# Mutating a nanobody against LiaR

How do you grip a helical surface where aromatic and greasy side chains sit right beside charged and polar ones? A binder has to cover the first kind without stranding the second. That was the problem posed by this site on LiaR, a transcriptional regulatory protein from Actinomycetes.

Target sequence: MDGEAAYRPQLGERELRVLRLVAEGYSNSEIAAELGWSEHTVKNALYDLMARLGVRNRAHAAAYAVRNGLI

Starting nanobody: QVQLQESGGGLVQAGGSLRLSCAASGYTIDDLTMGWYRQAPGKEREFVAAIDSDGTTYYADSVKGRFTISRDNAKNTVYLQMNSLKPEDTAVYYCAAHEDDDFDNVYWGQGTQVTVSS

Predicted complex (target, then binder):
């Protein structure tokens, strides 16, 4: 029941980096600066990530990351 | 509380077009990011398109060049023009609203069915 790895969406290295920064409270502009991306690229990644993970907000995304050992 | 009502869904043949509307009430959309998401049976919810308060648009790769999001703040409404529709576009389409650069308190509509027949 707990520990079924099949429930984790496949997240690439880039998505994991974005999720970690969201969980640490970074703004979109701070994420862009940290990753060397445009803010447009950051926002596009966040839209996809939030939809795929089924999270409702940034706090939920952070909890998801902790629960799944991603941070 | 923002309330969102989608309309314009329906049945359409592949290659056809539909225009979805999302009318907001209870709050003006002027300072909000508006977006469209979709979910087909047995699949994860998928991002489709978003438009922020200054008019910058964002699209999923699967719809780029075929779908266009726009907003009309005077009518408190956001639109999704869907061209060159494919059977894989079949889904319930949801309108969503949230503050720019902030995914806290995302407000969702009830959804409108789009069915694309081959």
């Amino acid at each position: 029941m707990d520990g079924e790895a099949a429930y984790r969406p496949q997240l690439g290295e880039r998505e994991l980096r974005v999720l970690r920064l969201v969980a640490e409270g970074y703004s979109n502009s701070e994420i862009a600066a940290e990753l060397g991306w445009s803010e447009h690229t950051v926002k596009n990644a966040l839209y996809d990530l939030m939809a795929r993970l089924g999270v409702r907000n940034r706090a939920h995304a952070a909890a998801y990351a902790v629960r799944n050992g991603l941070i | 509380q923002v309330q969102l009502q989608e309309s314009g869904g329906g049945l359409v043949q592949a290659g056809g077009s539909l225009r979805l509307s999302c009318a907001a009430s209870g709050y003006t959309i002027d300072d909000l990011t508006m977006g469209w998401y979709r979910q087909a049976p047995g699949k994860e919810r998928e991002f489709v398109a978003a438009i922020d308060s200054d008019g910058t648009t964002y699209y999923a790769d699967s719809v780029k060049g075929r779908f266009t999001i726009s907003r009309d703040n005077a009518k408190n409404t956001v639109y999704l023009q869907m061209n060159s529709l494919k059977p894989e576009d079949t889904a319930v389409y949801y309108c969503a609203a949230h503050e720019d650069d902030d995914f806290d308190n995302v407000y969702w509509g009830q959804g409108t069915q789009v069915t694309v027949s081959s």

Numbering runs sequentially along each chain, with no antibody scheme. All structures and all gains, losses and ties below were computed, not measured.

At the start, the nanobody's framework F47, CDR2 A50 and Y58, and CDR3 H98 and F103 surrounded target Y47. CDR3 also made polar contacts with target N28, K43 and R58. Each variant was built on the current lead, meaning the best design up to that point.

## Y58S

Against the target, the Y58S variant was predicted to perform worse than the starting design. This CDR2 tyrosine had lain against target H40, K43 and Y47, hydrogen bonding to K43. With serine, no reliable pose emerged. A hydroxyl alone probably could not replace the ring's reach and surface.

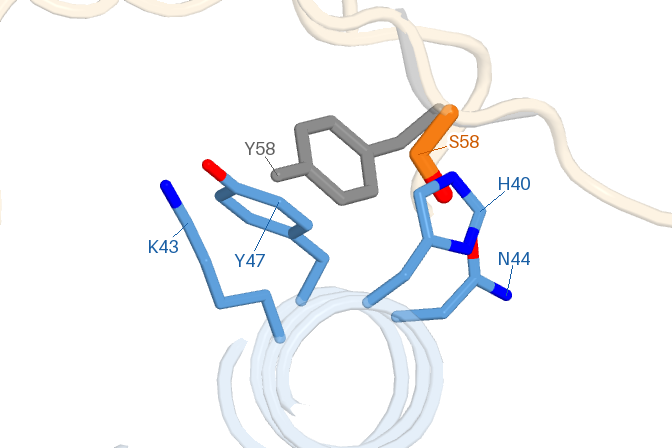
Y58S overlaid on the earlier pose, with the old side chain gray, the new one orange, and target H40, K43, N44 and Y47 blue. The close-ups each come from a single predicted structure, whose polar contacts are dashed; only those that persist from model to model count as bonds in the text.

## D104T

For D104T, computed affinity was similar to the current lead's. The CDR3 aspartate had touched target N57 and hydrogen bonded to the target R58 backbone. Threonine made a backbone hydrogen bond to N57 instead, while binder E44 gained a salt bridge with target R52. The trade looked even, and D104 stayed.

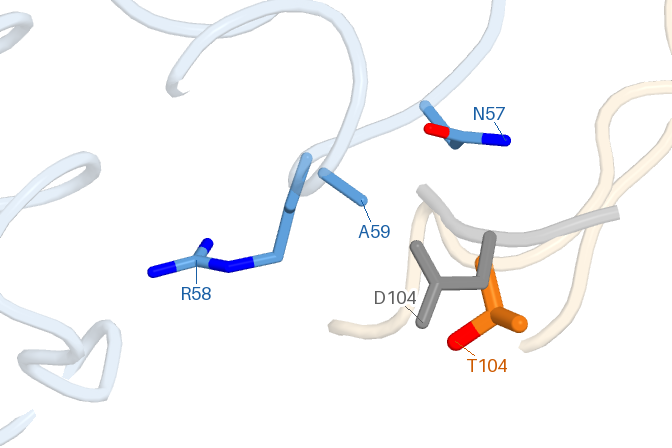
D104T beside target N57, R58 and A59.

## D102S and V106M

Under D102S and V106M, predicted affinity went up. In CDR3, D102 had lacked a steady partner, whereas S102 made a backbone-to-backbone hydrogen bond with target R58. Binder D101 also gained a backbone bond to R58, and F103 reached target N57. Position 106 only grazed target R56 either way. The loop may have seated better, though neither mutation could take sole credit. The pair became the current lead.

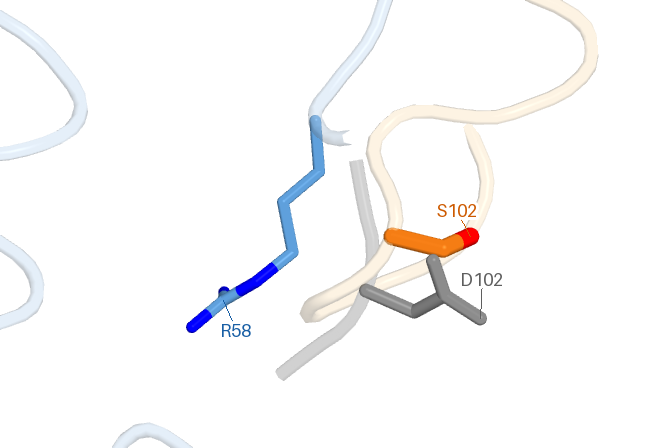
D102S beside target R58.

## D52S and F103Y

The takeaway for D52S with F103Y was that modelled binding deteriorated sharply. In the current lead, CDR2 D52 formed a salt bridge with target K43 and hydrogen bonded to target Y47, while F103 rested on target Y47, M50 and N57. The variant had no dependable pose, and either the shorter serine or the added hydroxyl could have been responsible.

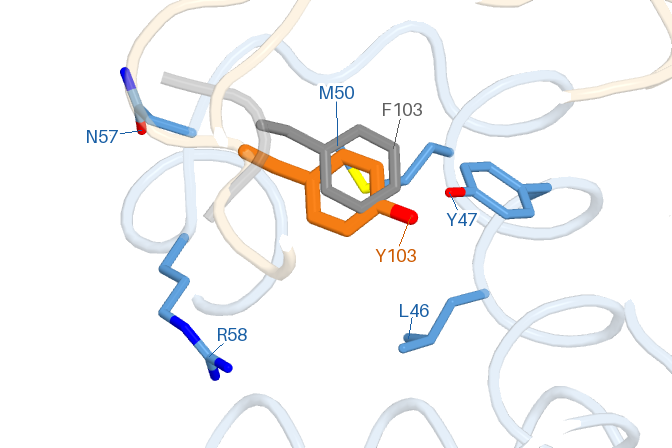
F103Y among target L46, Y47, M50, N57 and R58.

## Y58A and D101M

Engineered into the current lead, Y58A and D101M greatly loosened predicted binding. Alanine removed the ring covering target H40, K43, N44 and Y47. Methionine removed the carboxylate that bonded to target N28 and paired with K43. The complex could not be modelled with confidence, plausibly because both aromatic and polar support were gone.

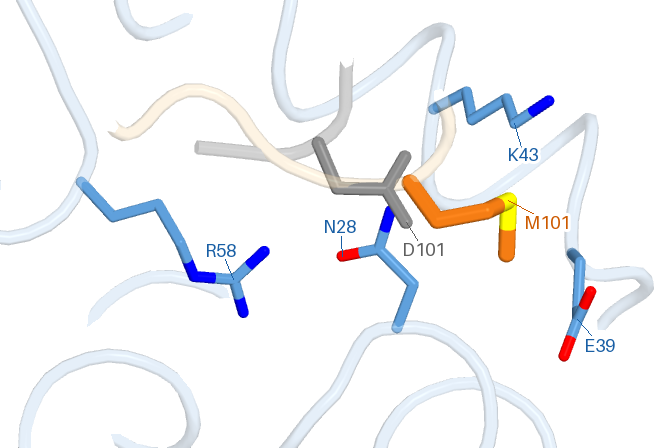
D101M near target N28, E39, K43 and R58.

## Y58K

Modeling suggested that, upon Y58K, the binder lost much of its affinity. Lysine still touched target N44 and Y47 but gave up H40 and K43, and the backbone bonds from binder T57 and Y59 disappeared. New framework contacts with target M50, R52 and G54 did not compensate. A flexible cation was probably a poor substitute for a flat ring beside the target's own lysine.

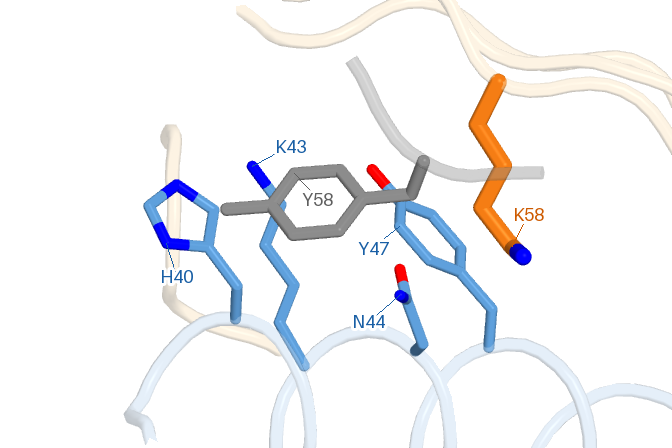
Y58K beside target H40, K43, N44 and Y47.

## F103Y and M106Y

The F103Y and M106Y variant was predicted to perform far worse than the current lead. Y103 kept target Y47 and M50, exchanging N57 for L46 and R58, while Y106 had no steady contact. Binder H98 gained a hydrogen bond to target Y47, but the D52 salt bridge and D101 backbone bond were lost. The extra bulk may have shifted the loops, though the culprit was not isolated.

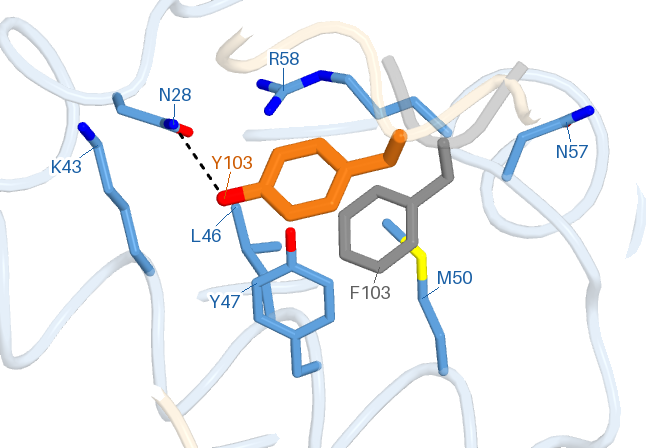
F103Y with target N28, K43, L46, Y47, M50, N57 and R58.

## H98P and S102D

For H98P with S102D, computed affinity was much lower. Binder H98 had only brushed target Y47, while S102 had made the backbone bond to target R58. No convincing pose remained. Proline restricts backbone geometry and could have distorted CDR3, but the returning aspartate may also have contributed.

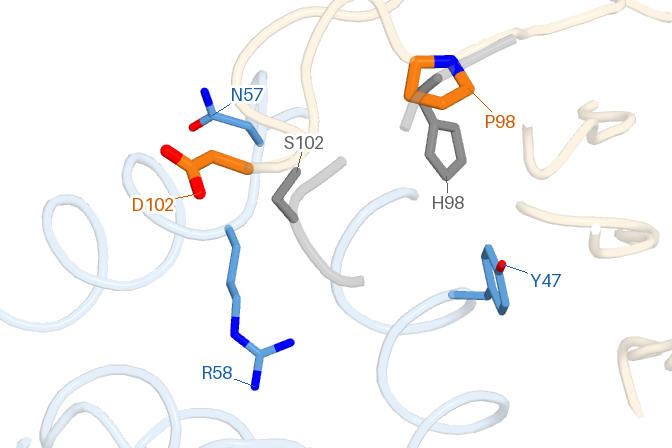
H98P and S102D overlaid on the earlier pose, with target Y47, N57 and R58.

## T33Y

Under T33Y, predicted affinity went down. The CDR1 threonine had sat against target Y47. Despite its size, tyrosine only skimmed target K43 and Y47, although binder H98 moved closer to Y47. The ring probably lacked room to settle here.

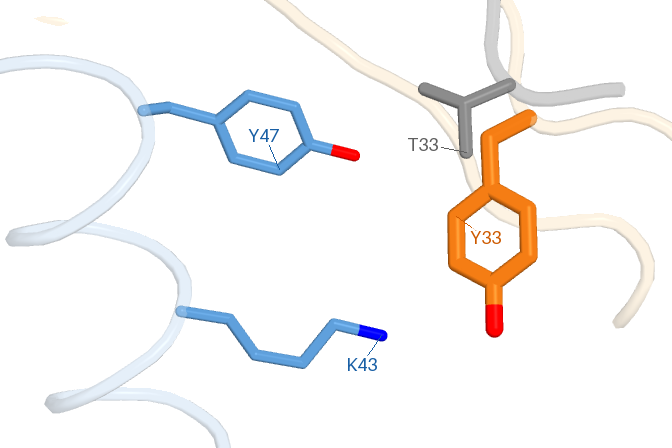
T33Y near target K43 and Y47.

## T33A and T56M

With T33A and T56M, the takeaway was that modelled binding improved. A33 made less contact with target Y47, while binder H98 now leaned on it. In CDR2, M56 packed against target H40, which threonine had scarcely reached, and binder D100 gained a salt bridge with target K43. Extra room, longer reach or both may have helped. Both mutations joined the current lead.

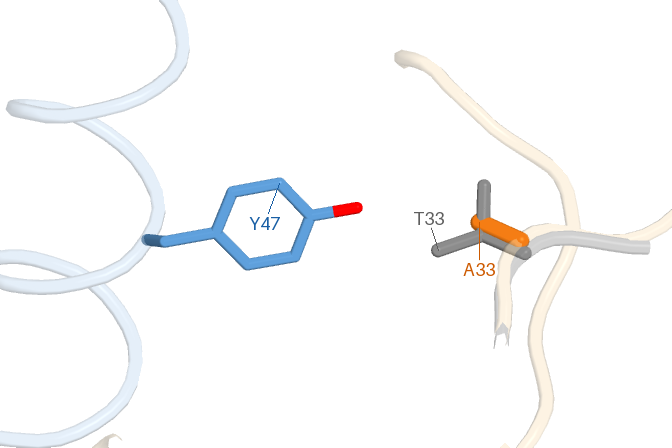
T33A beside target Y47.

## Y58R and F103L

Introduced together, Y58R and F103L severely weakened predicted binding. The binder lost both the ring spanning target H40 to Y47 and the ring against target L46, Y47, M50 and N57. No trustworthy pose was found. Arginine may have been unwelcome near target K43, and leucine offered less surface, but their effects could not be separated.

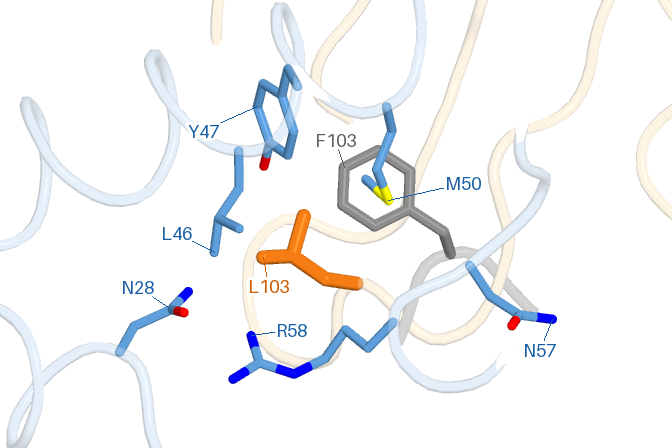
F103L among target N28, L46, Y47, M50, N57 and R58.

## D52Q

Modeling suggested that the binder gained affinity upon D52Q. Aspartate's salt bridge with target K43 gave way to glutamine hydrogen bonds with both K43 and Y47. The gain came even though binder M56 lost its packing, D100 lost its salt bridge, and D101 sat near the like-charged target E39. A neutral amide may have suited an area already rich in acids. Q52 was carried forward.

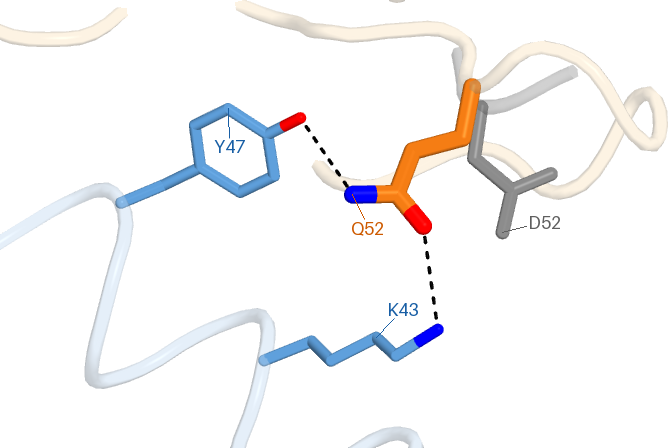
D52Q beside target K43 and Y47.

## D101S and D104E

The D101S and D104E variant was expected to bind far worse than the current lead. S101 kept the backbone bond to target R58 and escaped target E39's charge, but lost the N28 hydrogen bond and K43 salt bridge. E104 touched target N57 without aspartate's hydrogen bond. Together, the lost polar bonds apparently outweighed any relief from repulsion.

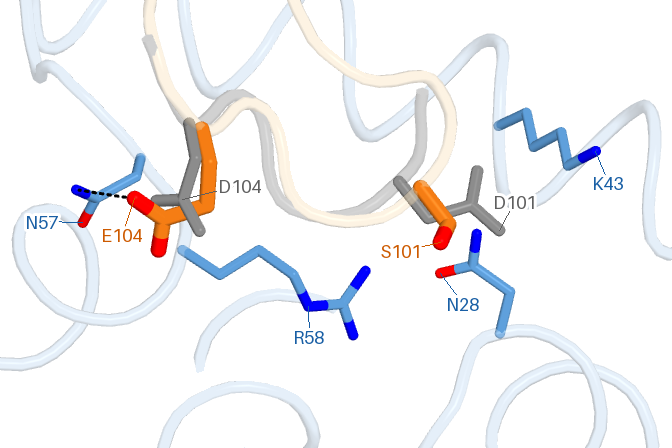
D101S and D104E with target N28, K43, N57 and R58.

## Q52E and M106V

For Q52E with M106V, computed affinity was far lower. E52 formed a salt bridge with target K43, hydrogen bonded to target Y47 and packed against both. V106 grazed target R56 just as methionine had, and binder D101 no longer sat close to target E39. These contacts did not explain the drop.

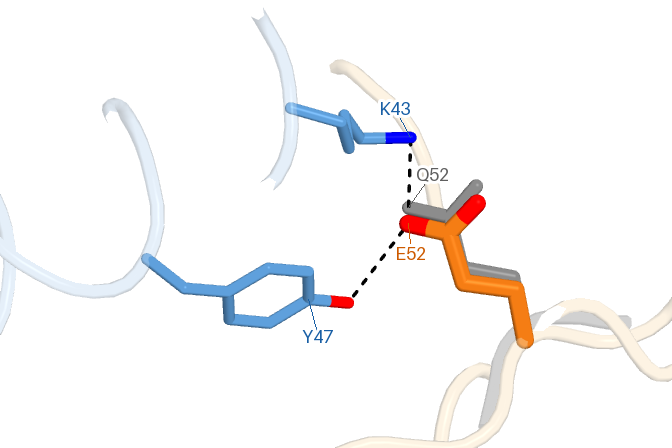
Q52E beside target K43 and Y47.

## T57S and D101H

Under T57S and D101H, predicted affinity fell steeply. CDR2 T57 had made a backbone bond to target H40, which serine could in principle retain. Histidine, however, could not reproduce D101's salt bridge with target K43. That made D101H the likelier suspect, but the variant gave no reliable pose to check.

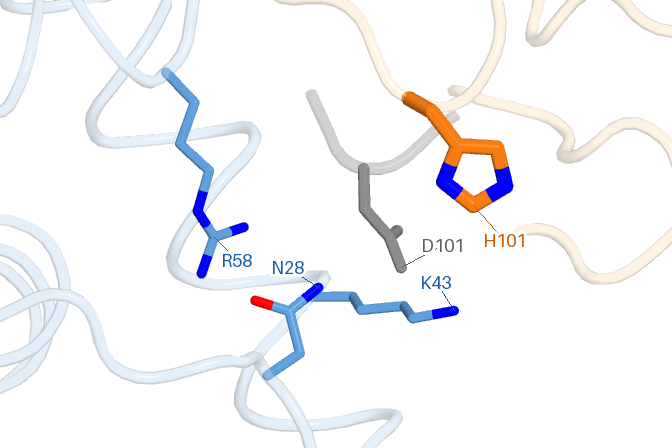
D101H overlaid on the earlier pose, with target N28, K43 and R58.

## Q52E

The takeaway for Q52E alone was that modelled binding deteriorated. Glutamate bridged to target K43 and kept the Y47 hydrogen bond, while binder M56 and H98 gained contacts. Since glutamate and glutamine are nearly the same shape, the charge was probably the liability, perhaps because it is costly to strip of water. The larger drop with M106V included suggested that M106 mattered despite its faint contact.

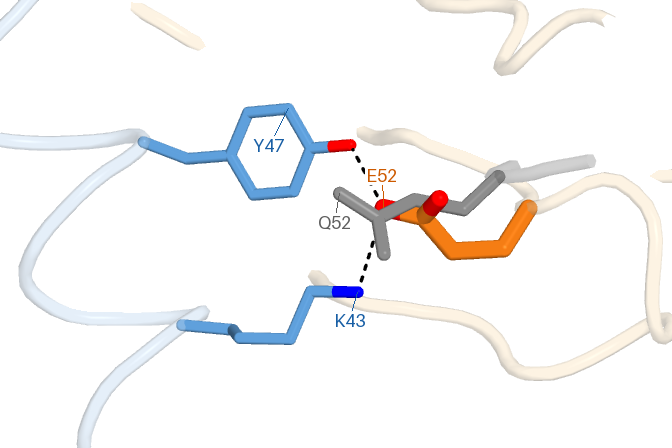
Q52E with target K43 and Y47.

## A50I and T57Q

Built into the current lead, A50I and T57Q greatly loosened predicted binding. In CDR2, I50 still met target Y47 and Q57 kept the backbone bond to target H40, but binder D101 lost its backbone bond to target R58. Crowding may have shifted the fit, though the contacts explained little of so large a loss.

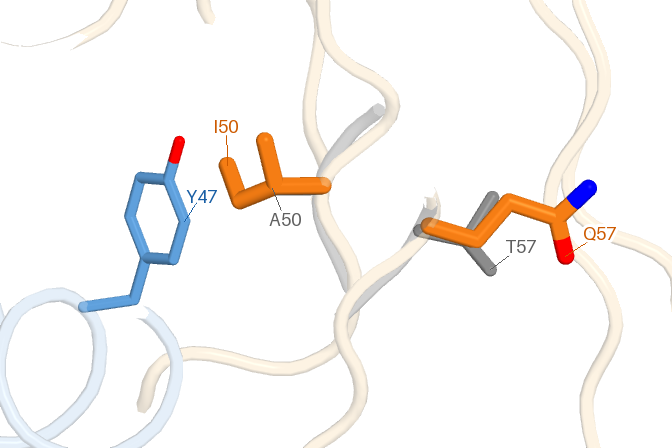
A50I and T57Q near target Y47.

## The final design

The best design overall was the D52Q variant, carrying T33A, D52Q, T56M, D102S and V106M. It was predicted to bind far better than the start, with a confidently modelled interface.

Final sequence: QVQLQESGGGLVQAGGSLRLSCAASGYTIDDLAMGWYRQAPGKEREFVAAIQSDGMTYYADSVKGRFTISRDNAKNTVYLQMNSLKPEDTAVYYCAAHEDDSFDNMYWGQGTQVTVSS

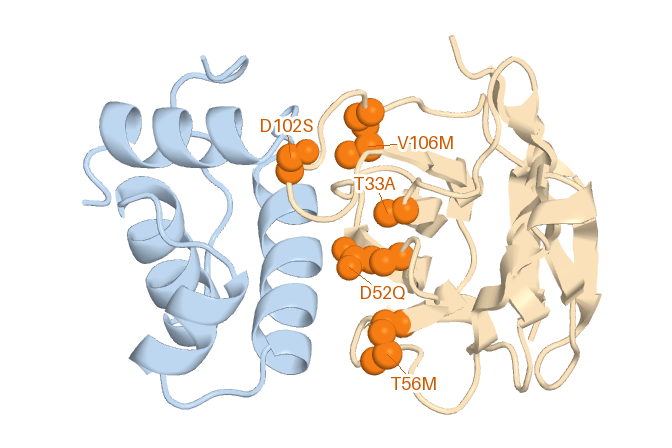
The final complex, with the target pale blue, the binder pale orange and the mutated side chains as orange spheres.

## What this target wants

The predictions favored aromatic cover around target Y47. Binder Y58 spanned target H40, K43, N44 and Y47, and both of its solo replacements fared worse. Binder F103 covered target L46, Y47, M50 and N57, and every variant changing it lost ground, though always with a second mutation. Binder F47, A50 and H98 completed the surround.

At target K43, the predictions favored neutral glutamine at binder position 52 over either acid. Aspartate at 101, reaching target N28 and K43, appeared worth keeping, although it too was only changed in pairs. Backbone bonds from binder T57, Y59, D101 and S102 secured the edges, and position 104 tolerated threonine.

The favored designs also combined a small residue at binder position 33 with methionine at 56 and 106. The predictions argued against a large ring at 33, a small or cationic residue at 58, and an acid at 52, even when that acid made a salt bridge.